Side-chain replacements in a minibinder against a winged helix-turn-helix regulator

The target is a winged helix-turn-helix transcriptional regulator from Anaerolineae.

Target sequence: MTISCVEFCRALADDTRQRILQLLMDVDELSVSQIVAAFDVSQPTISHHLALLRQLDLVTSRKDGKQVYYALNRERVVACCGRLIARFDPSASRLPPEGDLLGEDTQRSHRQRRRAPDVRRNRPARERG

Starting binder: PSAREIIRRKIREMLPDLSDEEVEEKVDKYESIALLILRFAFPGMSPEEIERELERLAEGFVEFFIEEFKEEEAQ

Folding the sequences together gives this model.
């Protein structure tokens, strides 16, 4: 259930999906009808974006009679964002580690082997005044 | 320099063939994605603190977005 940083960024690259996530950030949940009302696009378009976000586990849904309600999967979104930031900022070690999400599911690569070989020497800098 | 200026400079450095309009479109897109990521990651930070973090991390965001989205344009 862990998405890649690329998949996460591609999910955020669409303006409509960004706005959906922003709407859900400020509230506990919204129905599909409430989300559609905030946009000038069709309900099938909104439903498509919500399905994609749910498939990536960035939102959750629940059914209540005829209505479907969506909420931000806050822990998942925070973890994905933290992993991205940690790739660019080593001092961000204060961000929660990934272990908060899973137990040991990802520790199965039982070979850790082979370091890459050294690169060749490069040309020295020239010295001139 | 502002985060937008840092983002623009990095895009021009890594993608020197883009037109001015194409660069500005990427600046807008990349900035919006990065700000959203930072707001989610640091919910306790003020907007001003978020802007400073964006300035600090802008080059990393841009490099990552360009490198990972390069596959869509693979020749």

All structures and binding effects here come from computation rather than measurement.

The first candidate combines binder replacements p.Phe40His and p.Glu72Ile, and it underperforms the starting design in silico. Phe40, on the binder's second helix, lies against target Met25, Leu72, Val77 and Cys81. The smaller, more polar histidine loses target Leu72, while Ile72, on the binder's fourth helix, touches target Arg10 without glutamate's salt bridge. Either loss could matter, and the starting design remains the incumbent.

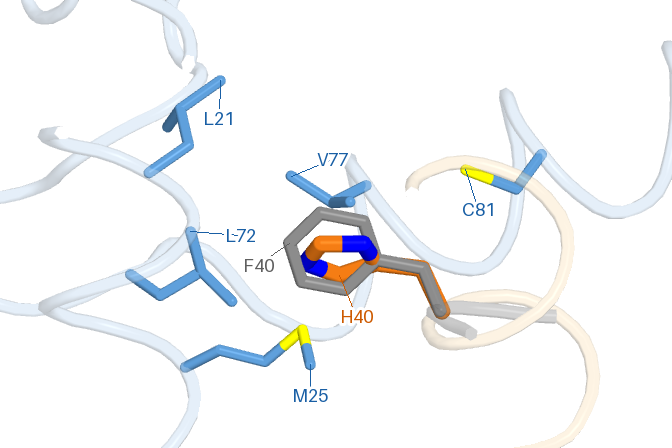
Binder p.Phe40His beside target Met25, Leu72, Val77 and Cys81, with the old side chain gray, the new one orange and target residues blue. In every panel, a dashed line is a polar contact in that particular model; the description keeps to bonds found in a majority of the models.

Pairing p.Ala41Phe with p.Gly60Val is predicted to diminish binding sharply. Binder Ala41 rests on target Cys81, and Gly60, in the third helix, only grazes target Phe88. Both replacements add bulk where there may be little room, but the candidate has no reliable pose to confirm a clash.

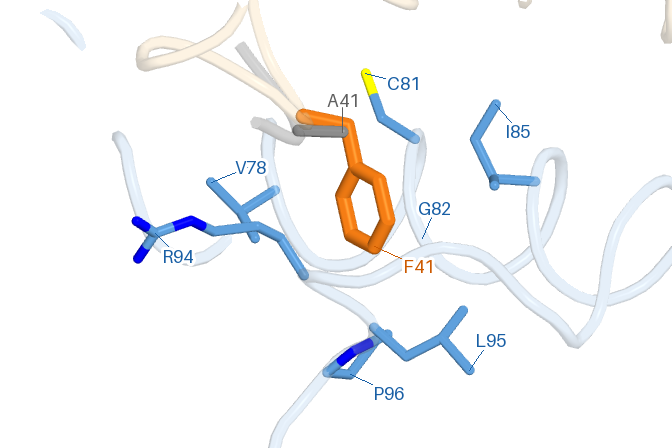
Binder p.Ala41Phe near target Val78, Cys81 and Ile85.

With p.Leu38Tyr and p.Phe64Lys, the binder underperforms in silico. Tyr38 keeps leucine's contact with target Ile85. On the third helix, however, Phe64 spans target Cys5, Val6, Cys9, Leu84, Arg87 and Phe88, and lysine retains only Phe88. Trading a broad ring for a flexible, charged chain on this mostly nonpolar surface is the likelier cause.

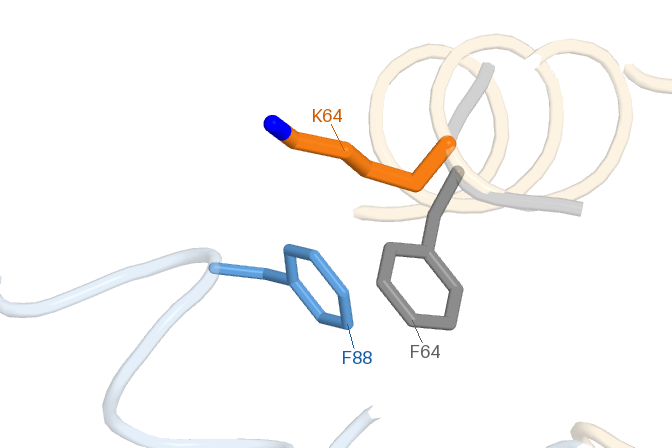
Binder p.Phe64Lys and target Phe88, with the old binder overlaid on the new pose.

A candidate carrying p.Phe40Tyr and p.Phe69Lys underperforms badly in silico and yields no trustworthy pose. In the incumbent, binder Phe69 sits in a loop against target Cys9 and Arg10. Lysine would bring a positive charge near that arginine, and tyrosine would add a hydroxyl to the greasy patch around target Met25. Both are plausible liabilities.

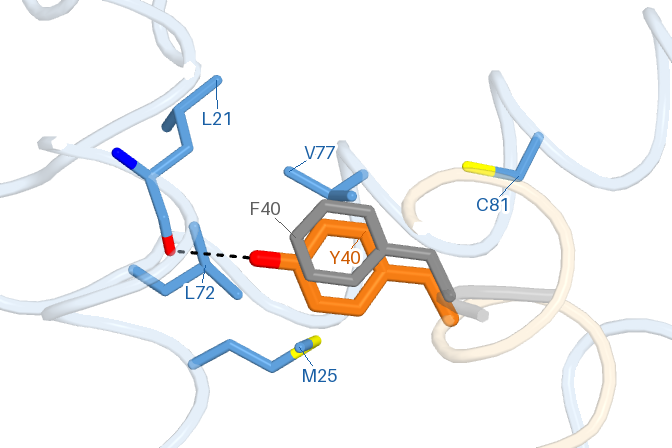
Binder p.Phe40Tyr among target Leu21, Met25, Leu72, Val77 and Cys81.

Combining p.Phe40Tyr with p.Glu68Asp is predicted to diminish binding. Tyr40 preserves the phenylalanine contacts and adds a hydrogen bond to the backbone of target Leu21. Asp68 still touches target Val6, though binder Phe69 slips off target Arg10. The new bond may not repay the cost of burying a hydroxyl. Since tyrosine can hold a pose here, Lys69 probably contributed to the previous collapse.

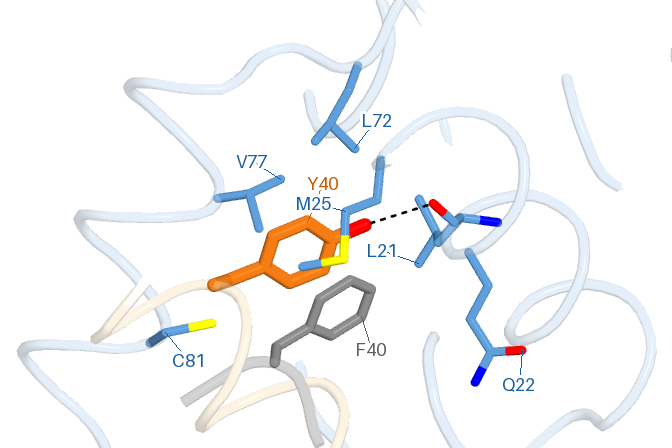
Binder p.Phe40Tyr with target Leu21, Gln22, Met25 and Cys81.

The replacements p.Phe64Trp and p.Phe69His leave predicted binding about unchanged, so the incumbent stays. Trp64 covers the old phenylalanine footprint except target Phe88, suggesting that another large aromatic suits this site. His69 moves from target Cys9 and Arg10 to Val6, and binder Lys29 stops packing against target Ala13.

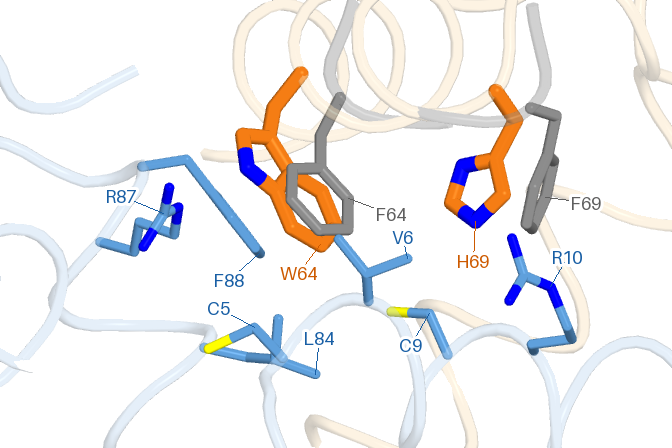
Binder p.Phe64Trp and p.Phe69His facing target Cys5, Val6, Cys9, Arg10, Leu84 and Arg87.

Together, p.Ser32Tyr and p.Phe69Thr underperform in silico. Ser32, on the binder's second helix, hydrogen-bonds to target Gln18, whereas tyrosine leans on Gln18 and bonds to Gln22. The short Thr69 makes no lasting contact with the target. Binder Glu71 gains a salt bridge to target Arg10, apparently too little to offset these changes.

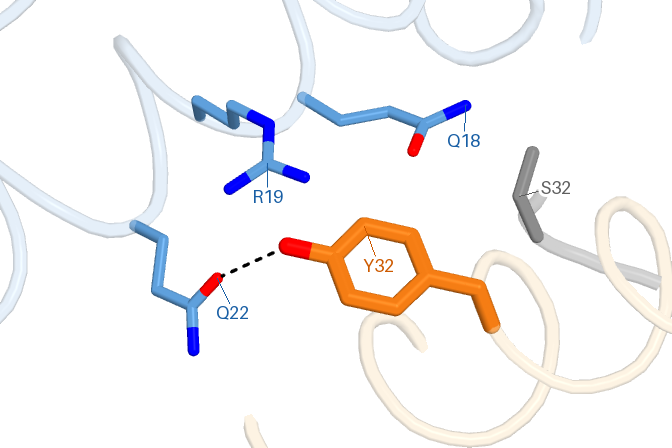
Binder p.Ser32Tyr near target Gln18, Arg19 and Gln22.

When p.Phe40Tyr is joined by p.Glu68Gln, the candidate is predicted to diminish binding. Tyr40 again bonds to the backbone of target Leu21, and Gln68 keeps target Val6. Binder Leu57 loses target Phe88, and the bridge to target Arg10 passes from binder Glu72 to Glu71. Tyrosine has now fallen short with three different partners, which casts suspicion on it without isolating it.

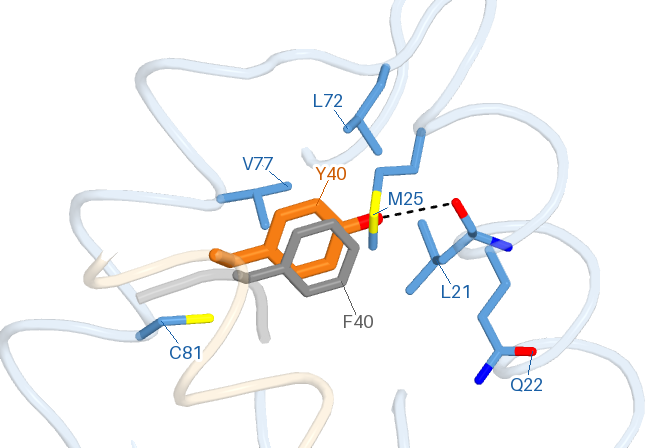
Binder p.Phe40Tyr against target Leu21, Met25, Leu72 and Val77.

The candidate with p.Phe69Leu and p.Glu72Leu outperforms the incumbent in silico and takes its place. Leu69 keeps the contacts with target Cys9 and Arg10, so an aromatic ring seems unnecessary there. Binder Leu72 gives up the salt bridge and settles on target Ala13, while binder Glu71 takes over pairing with Arg10. The likely benefit is extra nonpolar contact with the charge pair preserved, though neither replacement can claim it alone.

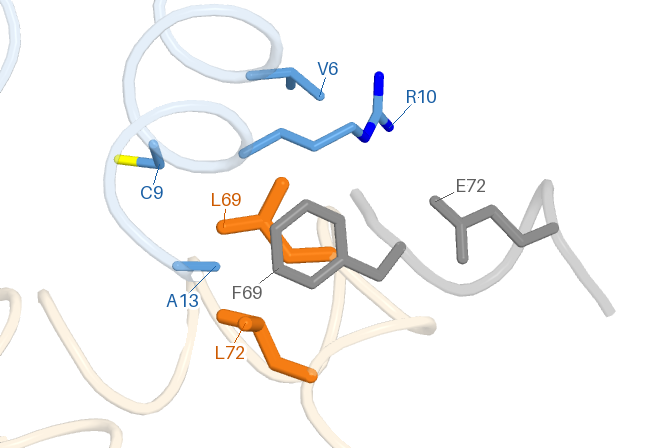
Binder p.Phe69Leu and p.Glu72Leu beside target Val6, Cys9, Arg10 and Ala13.

On this background, p.Ser32Gly with p.Ile37Leu is predicted to diminish binding. Glycine cannot make serine's side-chain hydrogen bond to target Gln18 and tends to loosen a helix. Leu37, in the same helix, keeps target Leu12, Cys81 and Leu84 but exchanges Ile85 for Phe8. Binder Phe42 also loses target Ile85, Phe64 loses target Val6, and the Glu71 bridge disappears, hinting at a wider shift in fit.

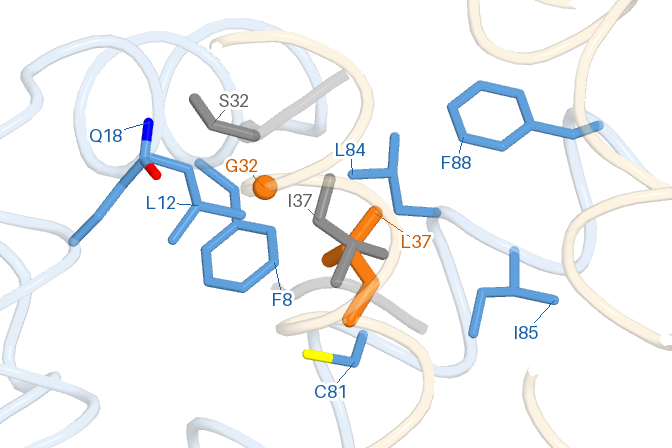
Binder p.Ile37Leu and p.Ser32Gly with target Phe8, Leu12, Gln18, Cys81, Leu84 and Ile85.

Introducing p.Leu36Gly and p.Leu69Lys makes the binder underperform severely in silico, with no dependable pose. In the incumbent, Leu36 reaches from the second helix to target Leu12, Gln18 and Gln22. Glycine would remove that packing, while Lys69 would again put a positive charge near target Arg10.

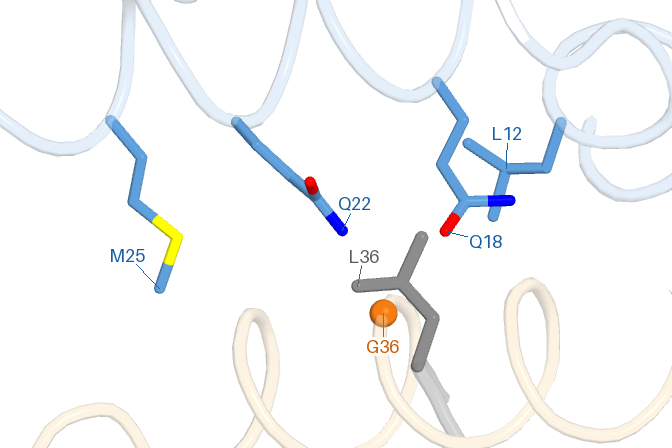
Binder p.Leu36Gly near target Leu12, Gln18, Gln22 and Met25.

Two third-helix replacements, p.Arg56Lys and p.Phe61Met, are predicted to boost binding, and this candidate becomes the incumbent. Lys56 drops arginine's salt bridge to target Asp89, but binder Glu53 also no longer sits close to that like-charged residue. Met61 keeps target Phe88, while binder Leu57 gains target Ile85 and binder Phe65 gains Phe88. Better nonpolar packing and less repulsion may together outweigh the lost bridge.

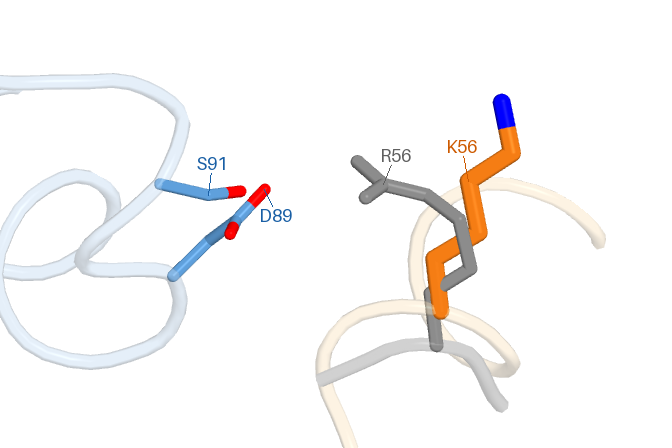
Binder p.Arg56Lys near target Asp89 and Ser91.

A steep drop in predicted binding accompanies p.Ile33Lys and p.Leu69Asn. In the incumbent, binder Ile33 rests on target Leu12 and binder Leu69 on target Cys9. No credible pose emerges, but putting charged or polar groups on both nonpolar spots could explain the result.

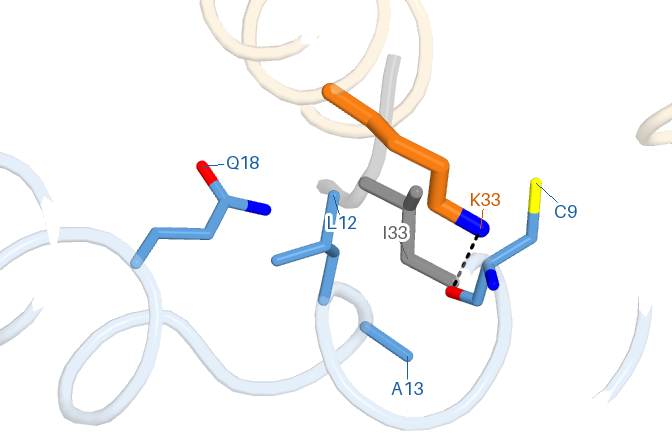
Binder p.Ile33Lys with target Cys9, Leu12, Ala13 and Gln18.

The pair p.Ile33Leu and p.Phe40Leu performs about level with the incumbent in silico and is not kept. Leu33 adds target Ala13 to its Leu12 contact, while Leu40 keeps target Met25, Val77 and Cys81 but loses Leu21 and Leu72. Target Leu12 trades binder Ile37 for Leu36, and binder Lys29 loses its backbone hydrogen bond to target Ala13. Gains and losses may roughly cancel.

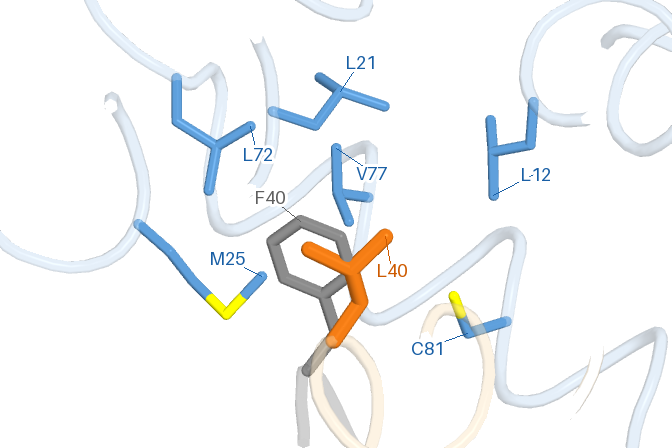
Binder p.Phe40Leu among target Leu21, Met25, Leu72, Val77 and Cys81.

Although both retain a charged side chain, p.Arg39Lys and p.Lys70Asp are predicted to diminish binding. Binder Arg39 lies against target Met25, whereas lysine only brushes Met25 and Gln22. Binder position 70 has no persistent target contact either way. Binder Glu68 gains a backbone hydrogen bond with target Arg10, but Lys29 loses its bond to target Ala13 and Phe65 leaves target Phe88. The contacts do not reveal which replacement is responsible.

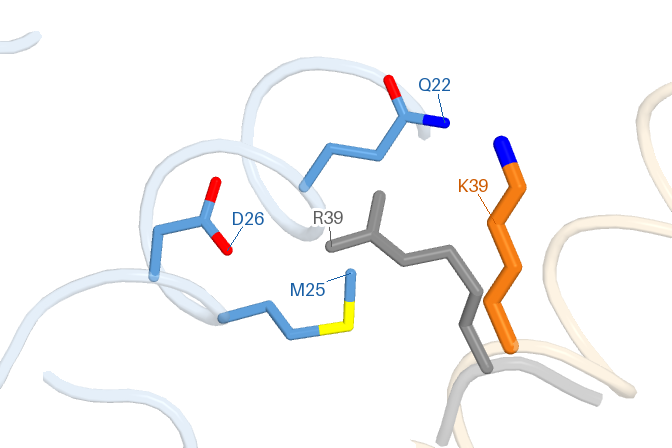
Binder p.Arg39Lys beside target Gln22, Met25 and Asp26.

With p.Ile33Val and p.Leu36Gln, the candidate underperforms heavily in silico and has no convincing pose. Valine shortens the side chain facing target Leu12, and glutamine puts an amide where leucine meets target Gln18, Gln22 and Met25. Leu36 is also missing from an earlier collapse, suggesting that its nonpolar bulk matters even beside polar residues.

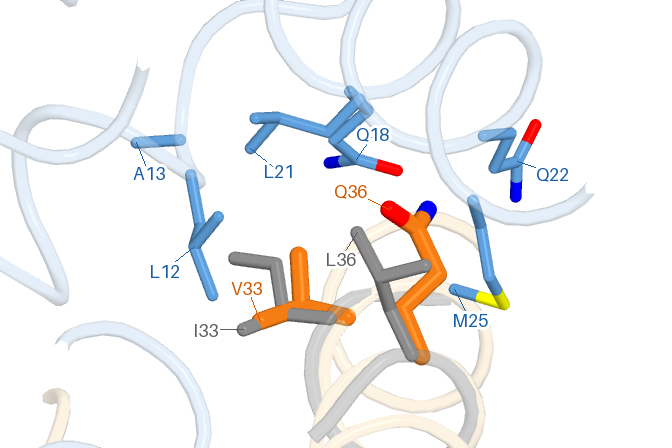
Binder p.Leu36Gln and p.Ile33Val near target Leu12, Gln18, Gln22 and Met25, with the variant overlaid on the earlier design's pose.

Coupling p.Ile37Val with p.Phe40Leu outperforms the incumbent in silico, and both are kept. Val37 holds target Cys81, Leu84 and Ile85 but releases Leu12, which binder Leu36 picks up. Leu40 loses target Leu21 yet retains Met25, Leu72, Val77 and Cys81. Two smaller nonpolar side chains may let the helix seat more comfortably. Leu40 was about neutral alongside Leu33, so its partner seems to matter.

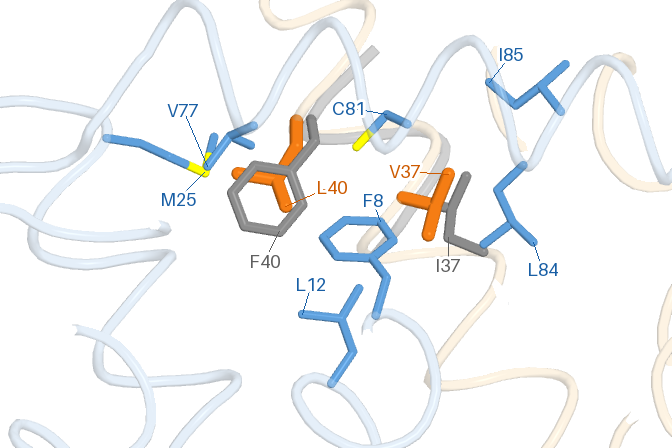
Binder p.Phe40Leu and p.Ile37Val with target Leu12, Met25, Val77, Cys81, Leu84 and Ile85, the old binder overlaid on the new pose.

That candidate is the best overall, carrying p.Ile37Val, p.Phe40Leu, p.Arg56Lys, p.Phe61Met, p.Phe69Leu and p.Glu72Leu. It far outperforms the starting design in silico, and its interface is modelled with confidence.

Final binder: PSAREIIRRKIREMLPDLSDEEVEEKVDKYESIALLVLRLAFPGMSPEEIERELEKLAEGMVEFFIEELKELEAQ

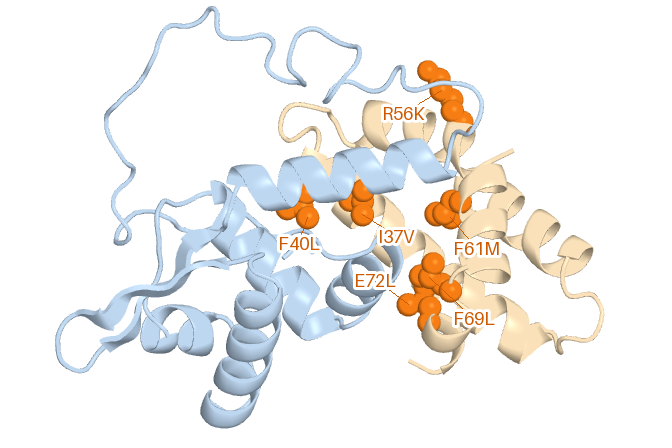
The whole final complex, with the target pale blue, the binder pale orange and side chains that differ from the start as orange spheres.

The predictions favor a mostly nonpolar face on the binder's second and third helices. On the second, they favor isoleucine or leucine at 33 against target Leu12 and Ala13, and leucine at 36 against target Leu12, Gln18, Leu21 and Gln22. Valine at 37 paired with leucine at 40 covers target Met25, Leu72, Val77, Cys81, Leu84 and Ile85. Further along, binder Leu57, Met61 and Phe65 gather around target Phe88, a large aromatic at 64 spans target Cys5, Leu84 and Arg87, and leucine at 69 covers target Val6 and Cys9.

The favored design also has polar contacts from binder Lys29 to the backbone of target Ala13, Ser32 to target Gln18, Glu68 to target Arg87, and Glu71 to target Arg10. The salt bridge to target Asp89 appears dispensable.

Because every replacement came in a pair, the cautions are inferences. The predictions argue against lysine at binder positions 33, 64 and 69, glycine or glutamine at 36, histidine or tyrosine at 40, small polar residues at 69, replacing Ser32 with glycine or tyrosine, and enlarging 41 and 60 together.